Interviewer: How does a small protein grip a surface where greasy side chains lie among charges and exposed backbone? That is the problem at this site on 3-keto-L-gulonate-6-phosphate decarboxylase from Eubacteriales.

The target sequence is: MARPLLQVALDNKSLEEAIDTLGNGLGETVDIIECGTYLIMMEGIRAIRLIRRMYPHKMMVADFKLILPQFGSAVLAEGAELNTINSTCLDITVQKIHDEAVSRGQKVEIEFYGDAWSFEKLEQWKAMGIEHVIYTRPRVLGGDWGEKDVKLVKRICDMGLKVTVAGGISYKTLDVLAGLPIFALICGRSLYNAESPAAEARRMIDRIKEIWGE

The starting design, a 66-residue minibinder, is: MDLPDPPDAIDELFFMLSSATNEEEFKKFEKAFEEFKEYIKKNGRITGGMSFFFFMMEQLLEQKKN

In silico complex, binder last:
Amino acid sequence: MARPLLQVALDNKSLEEAIDTLGNGLGETVDIIECGTYLIMMEGIRAIRLIRRMYPHKMMVADFKLILPQFGSAVLAEGAELNTINSTCLDITVQKIHDEAVSRGQKVEIEFYGDAWSFEKLEQWKAMGIEHVIYTRPRVLGGDWGEKDVKLVKRICDMGLKVTVAGGISYKTLDVLAGLPIFALICGRSLYNAESPAAEARRMIDRIKEIWGE
Amino acid sequence: MDLPDPPDAIDELFFMLSSATNEEEFKKFEKAFEEFKEYIKKNGRITGGMSFFFFMMEQLLEQKKN
Repeated sequence: MARPLLQVALDNKSLEEAIDTLGNGLGETVDIIECGTYLIMMEGIRAIRLIRRMYPHKMMVADFKLILPQFGSAVLAEGAELNTINSTCLDITVQKIHDEAVSRGQKVEIEFYGDAWSFEKLEQWKAMGIEHVIYTRPRVLGGDWGEKDVKLVKRICDMGLKVTVAGGISYKTLDVLAGLPIFALICGRSLYNAESPAAEARRMIDRIKEIWGE
Repeated sequence: MDLPDPPDAIDELFFMLSSATNEEEFKKFEKAFEEFKEYIKKNGRITGGMSFFFFMMEQLLEQKKN
């Protein structure tokens, strides 16, 4: 069974901090490097290209949260394999960005929050050809990942969508999500606030392989 | 409502706007958004990327209200 990929979200305020975060083996250890929204807002889309140059064979996510079609081309041109779209984006714009990404050999992910999504909406995105969605558990909900989240994520996976999960993901979360055919798990502070971020990423990947059987 | 540091605040603003369905909830979002903008003005710099983020949030708000 394919295992979930480990994705580090770089939500640093500067490139210097993001580079330091990736240092000491973290960038080499994780499966996916994400340029986070805050990093991109503070440093511009050039952050994507720079990290691409540093890690030319690593899968990358640009978490720009696209909404407008004219910015899609500029963000896609920076070369990340996966590019996020905000769930409030109009369907016609989602289609345009998706079509351009496909033409470049890239993909989009639709990140959804709160009540802006429904299973009907997920079916509509799937019908457009969208393969990836991000299920984000926002901090304001309180508590931790539990049976309610597991059932929802499982149902979305059963639709045939590739599901990435975000929001308070850490080592302890792995047991709660065990066996779900998740595409990727997004971690931020749970990795780079660890005593040794690279060692924590290795520990998580080893546990993921143990649970999912890779 | 006090916002967390910017990375978490960005996600909370998107969550609040995505969830808003009535005038009271839109006002809560607008207040939080103004607090975020004031924080960036006082403690950071208004980069081109941050100006775009502000514009984008304003566009999303108008979209949701209509």

Designer: It has to cover the nonpolar patches while giving buried polar groups a partner. All structures and binding outcomes here are computed, not measured. In the starting model, the binder's first helix runs past target Tyr38, Lys65 and Tyr113, with acidic residues pairing with Lys65, Arg139 and Arg189. Its third helix lies against target Met41, Phe64, Ile67, Leu68 and Phe71, and the preceding loop touches Met42.

Interviewer: Each step edits the running best, initially the starting design. What comes of Phe14→Arg + Phe53→Asn?

Designer: A much weaker binder is expected. Originally, binder Phe14 rests on target Lys65, Asn86 and Tyr113, and Phe53 on target Met41. With both rings replaced by polar groups, the model finds no reliable placement, so the new contacts are unknown.

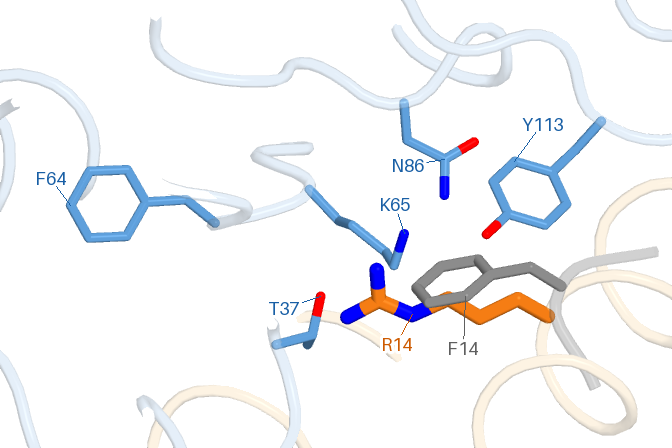
Phe14→Arg near target Lys65, Asn86 and Tyr113, with the old side chain gray, the new one orange and target residues blue. In every panel, a dashed line is a polar contact in that particular model; some don't hold up in repeat predictions, and the text doesn't count them.

Interviewer: And Pro6→Phe + Ile10→Arg, in the first helix?

Designer: This is expected to be a far weaker binder. Phe6 still touches target Tyr38, but position 10 leaves Thr37 and Tyr38. The arginine pairs with the target's Asp11 while crowding the like-charged Lys65, which loses its salt bridge to the binder's Asp11. That electrostatic trade may be costly.

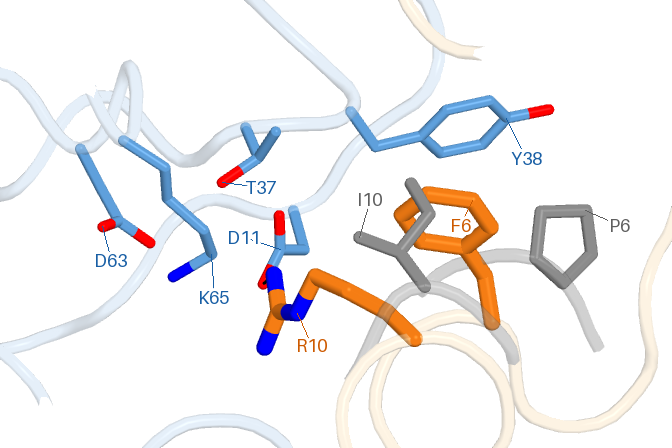
Ile10→Arg + Pro6→Phe near target Asp11, Tyr38 and Lys65.

Interviewer: What about Pro6→Arg + Phe14→Ile + Met56→Gly?

Designer: Expect a much weaker binder. Arg6 gives up target Tyr38 and approaches the positive Arg139. Ile14 reaches only Lys65, and Gly56 loses the methionine's hold on target Ile67. Any of these could contribute.

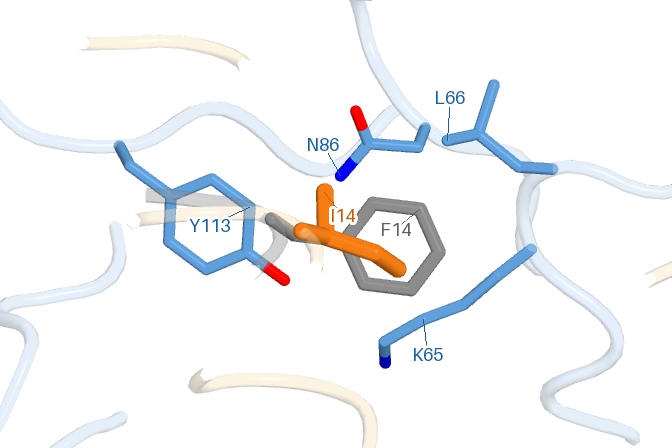
Phe14→Ile near target Lys65, Asn86 and Tyr113.

Interviewer: How does Asp11→Ile + Glu12→Asp + Met50→Arg fare?

Designer: It is expected to be a far weaker binder, with no trustworthy pose. The edits remove the acid paired with target Lys65, shorten the one paired with Arg139, and put a charge where methionine covers Tyr38 and Met41.

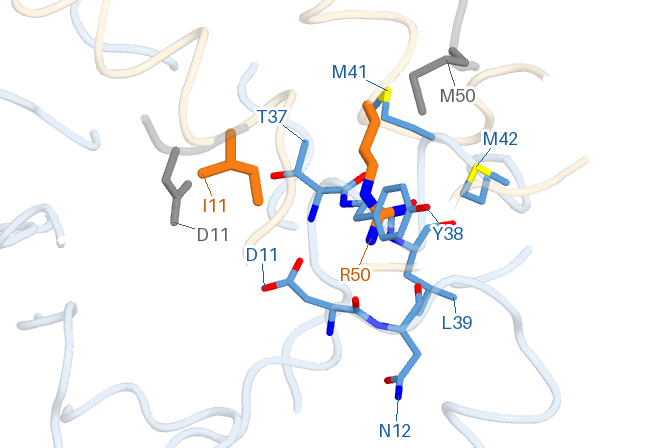
Asp11→Ile + Met50→Arg, laid onto the earlier design's pose, near target Thr37, Tyr38 and Met41.

Interviewer: Take Phe14→Trp + Ser18→Asp.

Designer: That pair is expected to make a weaker binder. Trp14 keeps the phenylalanine's partners and adds target Ile67, while Asp18 presses on Thr88, which serine only grazes. The added contacts don't explain the decline.

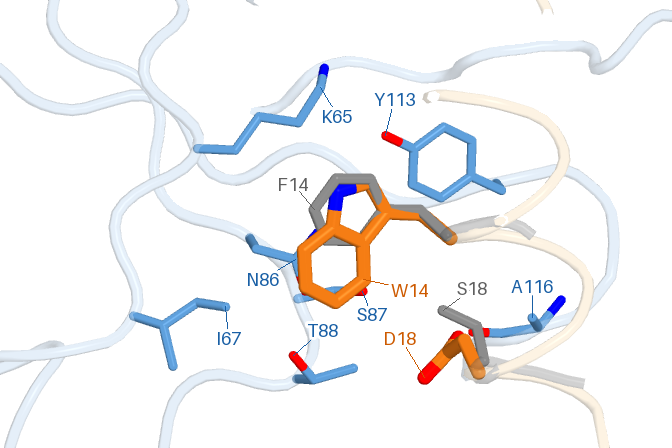
Phe14→Trp + Ser18→Asp near target Lys65, Ile67, Thr88 and Tyr113.

Interviewer: What follows from Asp11→Thr + Phe14→Met + Gly49→Tyr?

Designer: An about equally strong binder is expected, so the running best stays. Thr11 forfeits the salt bridge to target Lys65 but touches Tyr113 and Pro138, and Met14 keeps the ring's partners. Tyr49, in the third helix, reaches target Ile40, Ile45, Phe64 and Val75 and hydrogen-bonds to the Phe64 backbone. Gains and losses may cancel.

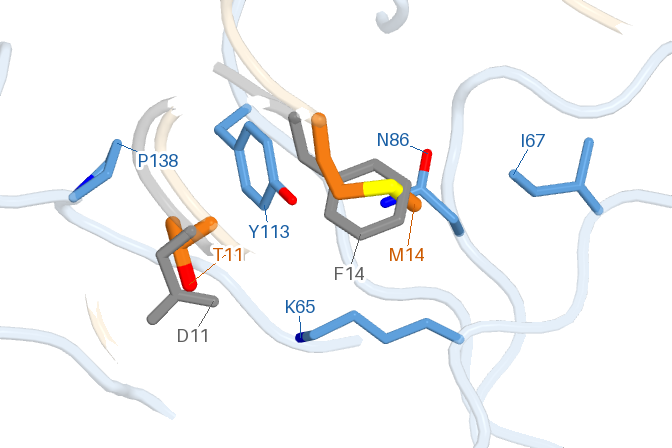
Phe14→Met + Asp11→Thr near target Lys65, Tyr113 and Pro138.

Interviewer: And Phe14→Gln + Leu60→Val?

Designer: The expectation is a weaker binder. Gln14 hydrogen-bonds to target Asn86, and Val60 keeps Ile67 and adds Thr88. However, binder Asp11 loses target Lys65 and Tyr113. The new bond may not repay that and the missing ring.

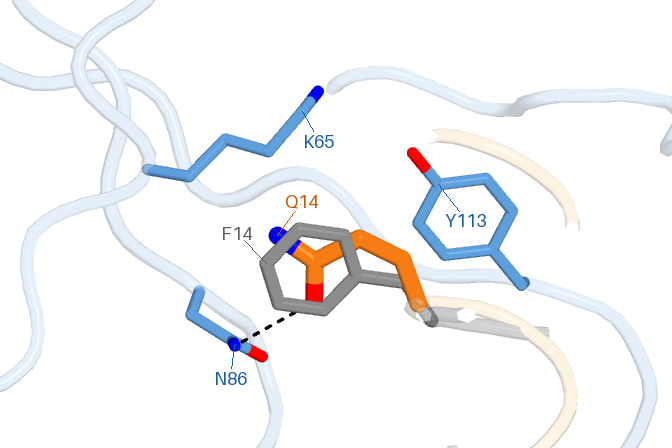
Phe14→Gln near target Lys65, Asn86 and Tyr113.

Interviewer: What do Pro7→Val + Glu12→Tyr + Phe15→Met do?

Designer: Together they are expected to give a weaker binder. Val7 trades target Tyr38 for Arg189, Tyr12 trades the Arg139 salt bridge for contact with Val140, and Met15 no longer reaches Tyr113 or Pro138. The bridge to target Lys65 also goes, so the first helix seems less well seated.

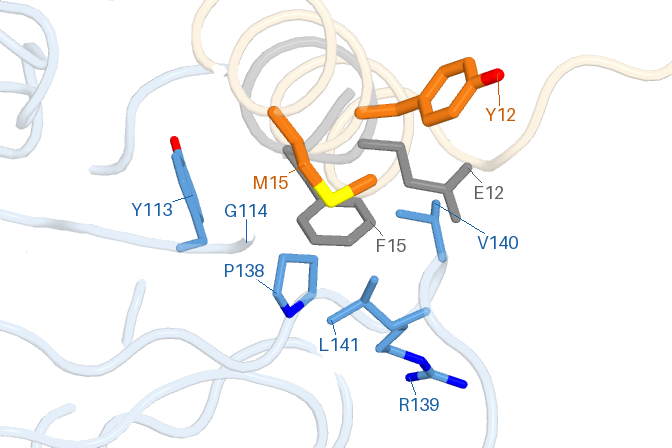
Phe15→Met + Glu12→Tyr near target Tyr113, Pro138, Arg139 and Val140.

Interviewer: How about Pro4→Val + Phe53→Val + Gln63→Leu?

Designer: This variant is expected to be a much weaker binder. Position 4 loses only a glancing contact with target Arg139, Val53 still meets Met41, and Leu63 settles against Leu90. Binder Thr47 slips off target Met42, but such modest changes hardly account for the drop.

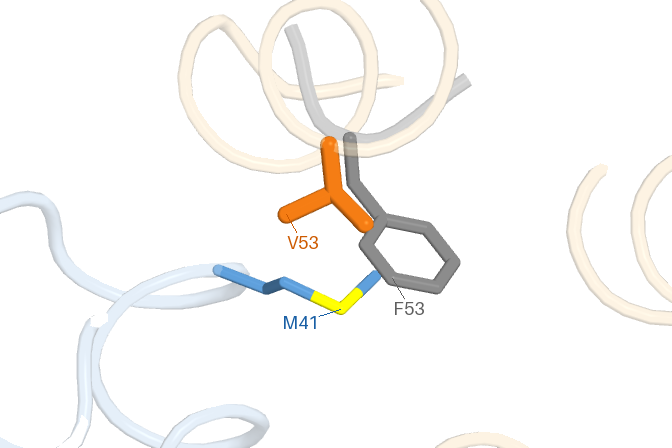
Phe53→Val beside target Met41.

Interviewer: And Phe52→Tyr + Leu60→Phe, both in the third helix?

Designer: A weaker binder is expected. Tyr52 holds target Phe64 and Phe71 but loses Leu68, while Phe60 adds Thr88 to its Ile67 contact. A hydroxyl may suit the greasy patch poorly, though the edits aren't separated.

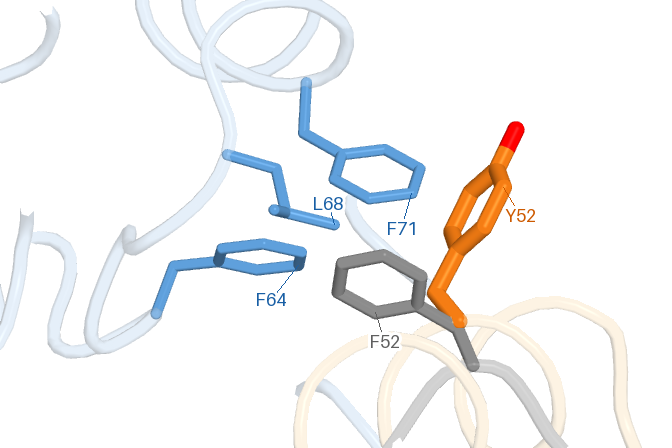
Phe52→Tyr near target Phe64, Leu68 and Phe71.

Interviewer: What happens with Phe14→Tyr + Arg45→Leu?

Designer: This is expected to be a stronger binder, and it becomes the running best. Tyr14 keeps the ring against target Lys65, Asn86 and Tyr113, bringing a hydroxyl into partly polar surroundings. In the loop, Leu45 replaces arginine's hydrogen bond to the target's Met42 backbone with nonpolar contact on that residue. Either edit could supply the gain.

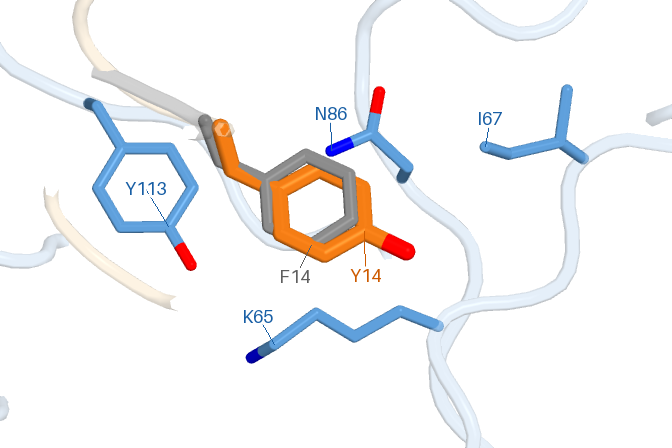
Phe14→Tyr near target Lys65, Ile67, Asn86 and Tyr113.

Interviewer: On that new background, what about Asp11→Glu + Glu12→Tyr + Phe52→Ser?

Designer: It is expected to be neither a stronger nor a weaker binder, and isn't kept. Glu11 leaves target Lys65 and Tyr113 for Pro138 and the Arg139 backbone. Tyr12 keeps Val140 but loses the Arg139 salt bridge. Ser52 retains only Phe71, yet binder Phe55 and Met56 pick up target Leu68 and Phe64, perhaps compensating.

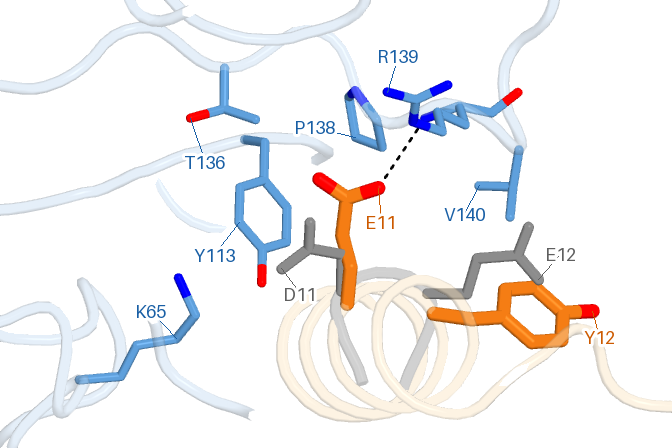
Asp11→Glu + Glu12→Tyr near target Lys65, Pro138, Arg139 and Val140.

Interviewer: Take Phe15→Ala + Met56→Gln + Leu60→Gln.

Designer: The result is expected to be a stronger binder, and all three edits carry forward. Ala15 still touches target Tyr113 and Pro138, giving up Gly114 and Val140. Both glutamines keep their predecessors' packing and add hydrogen bonds: Gln56 to the backbone of target Ile67 and Leu68, Gln60 to the backbone and side chain of Thr88. Binder Tyr14 also gains a bond to the Lys65 backbone. Satisfying these polar groups without losing coverage plausibly helps, though no edit is isolated.

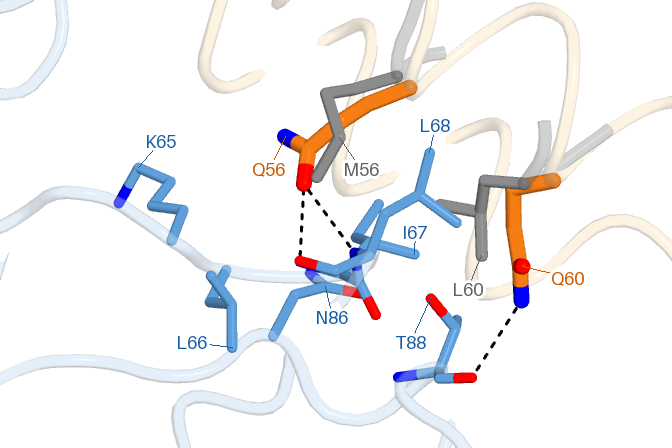
Met56→Gln + Leu60→Gln near target Ile67, Leu68 and Thr88.

Interviewer: What about Tyr14→Thr + Leu45→Ile?

Designer: Expect a far weaker binder than the running best. Thr14 keeps only target Tyr113, losing Lys65, Ile67 and Asn86, and Ile45 lets go of Met42. These side chains, branched close to the backbone, apparently lack the reach or shape needed.

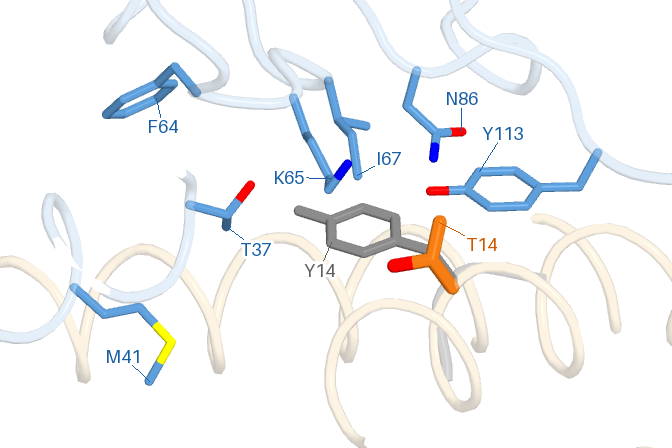
Tyr14→Thr near target Lys65, Ile67, Asn86 and Tyr113.

Interviewer: And Leu45→Phe + Gln63→Asp?

Designer: They are expected to produce a much weaker binder. Phe45 loses target Met42, as does nearby binder Thr47, and the new aspartate loses target Leu90. Being nonpolar seems insufficient at position 45 without the right fit.

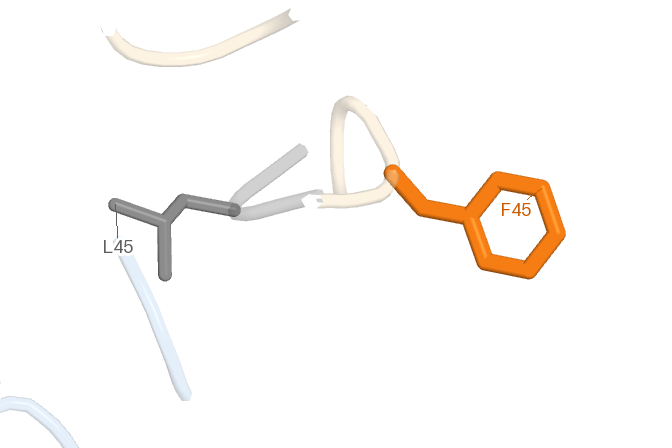
Leu45→Phe, with the old binder laid onto the new pose and no target residue close enough to draw.

Interviewer: How does Glu12→Ser + Gly49→Phe compare?

Designer: A comparably strong binder is expected, leaving the running best unchanged. Where glycine merely brushes target Met41, Phe49 packs against it and against Gly44, Ile45, Phe64 and Phe71. Meanwhile Ser12 nearly loses Val140, and binder Asp8 loses its salt bridge to target Arg139, possibly offsetting the extra packing.

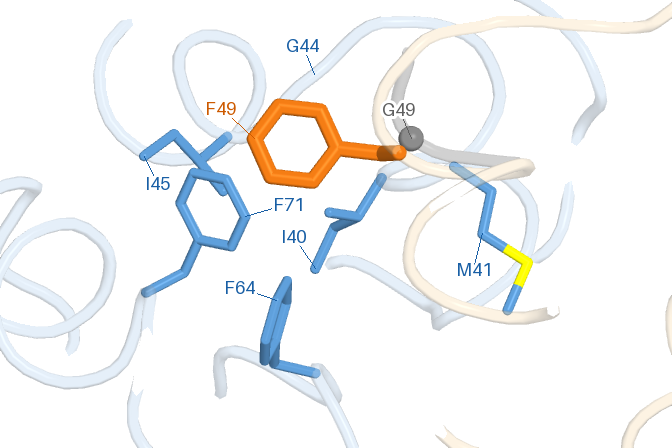
Gly49→Phe near target Met41, Ile45, Phe64 and Phe71.

Interviewer: What of Pro6→Lys + Leu45→Lys + Thr47→Val?

Designer: This design is expected to be a far weaker binder. The lysines abandon target Tyr38 and Met42. Val47, lacking threonine's hydroxyl, loses the hydrogen bond to the Met41 backbone and only skims the surface. The binder shifts position, which suggests these contacts jointly anchor it.

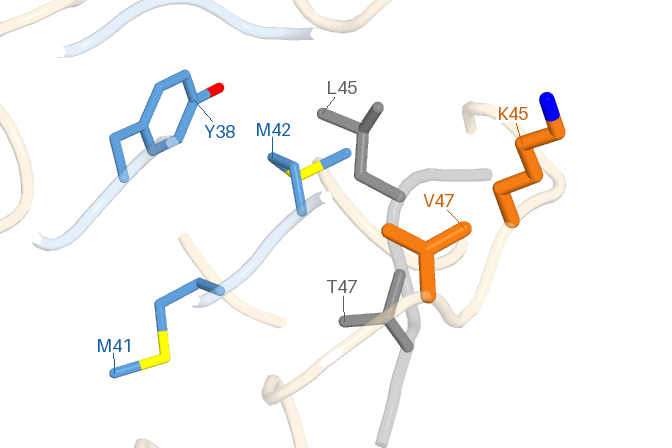
Thr47→Val + Leu45→Lys near target Tyr38, Met41 and Met42.

Interviewer: And Asp8→Phe + Gln59→Leu?

Designer: A much weaker binder is expected. Phe8 cannot replace aspartate's salt bridges to target Arg139 and Arg189, and Leu59 loses glutamine's contact with Leu68. Binder Pro7 also comes off the target, suggesting the first helix loosens.

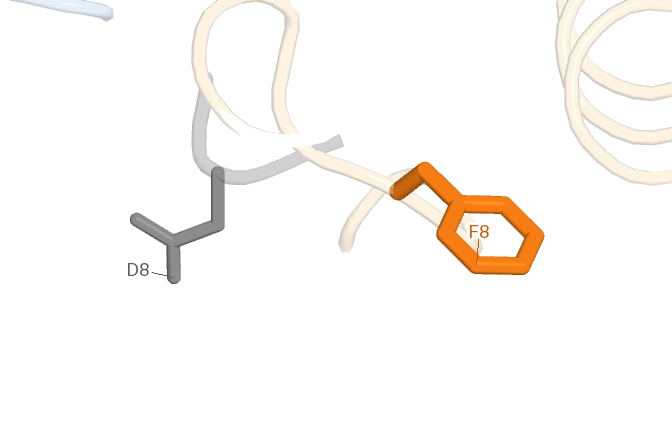
Asp8→Phe, with the old binder laid onto the new pose and no target residue close enough to draw.

Interviewer: Which design comes out best overall?

Designer: The one carrying Phe14→Tyr + Phe15→Ala + Arg45→Leu + Met56→Gln + Leu60→Gln. It is expected to be a much stronger binder than the start, and its interface is predicted with confidence.

Its sequence is: MDLPDPPDAIDELYAMLSSATNEEEFKKFEKAFEEFKEYIKKNGLITGGMSFFFFQMEQQLEQKKN

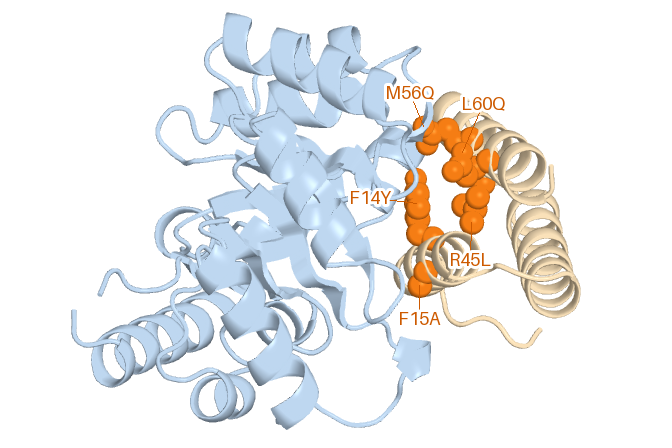
The final complex, target pale blue and binder pale orange, with side chains that differ from the start as orange spheres.

Interviewer: So what does this target want from a binder?

Designer: Since edits come in groups, the lessons are inferences. In the binder's first helix, the predictions favor nonpolar Pro6, Pro7 and Ile10 over target Tyr38, an acid at 8 facing Arg139 and Arg189, and tyrosine at 14 spanning Lys65, Ile67, Asn86 and Tyr113. Alanine suffices at 15.

Around the target's Met41 and Met42, they favor binder Leu45, hydrogen-bonding Thr47, and nonpolar Met50 and Phe53. Along target Ile67, Leu68 and Thr88, they favor glutamines at 56 and 60 that both pack and hydrogen-bond, with Gln59 and Gln63 retained. Binder positions 11, 12, 49 and 52 look more negotiable, tolerating change in some combinations.

The predictions argue against positive charges at binder positions 6, 10, 14 and 50, short branched residues at 14, and removing the acid at 8. They also discourage adding grease indiscriminately: a side chain seems to help when its shape fits and it answers the polar groups it covers.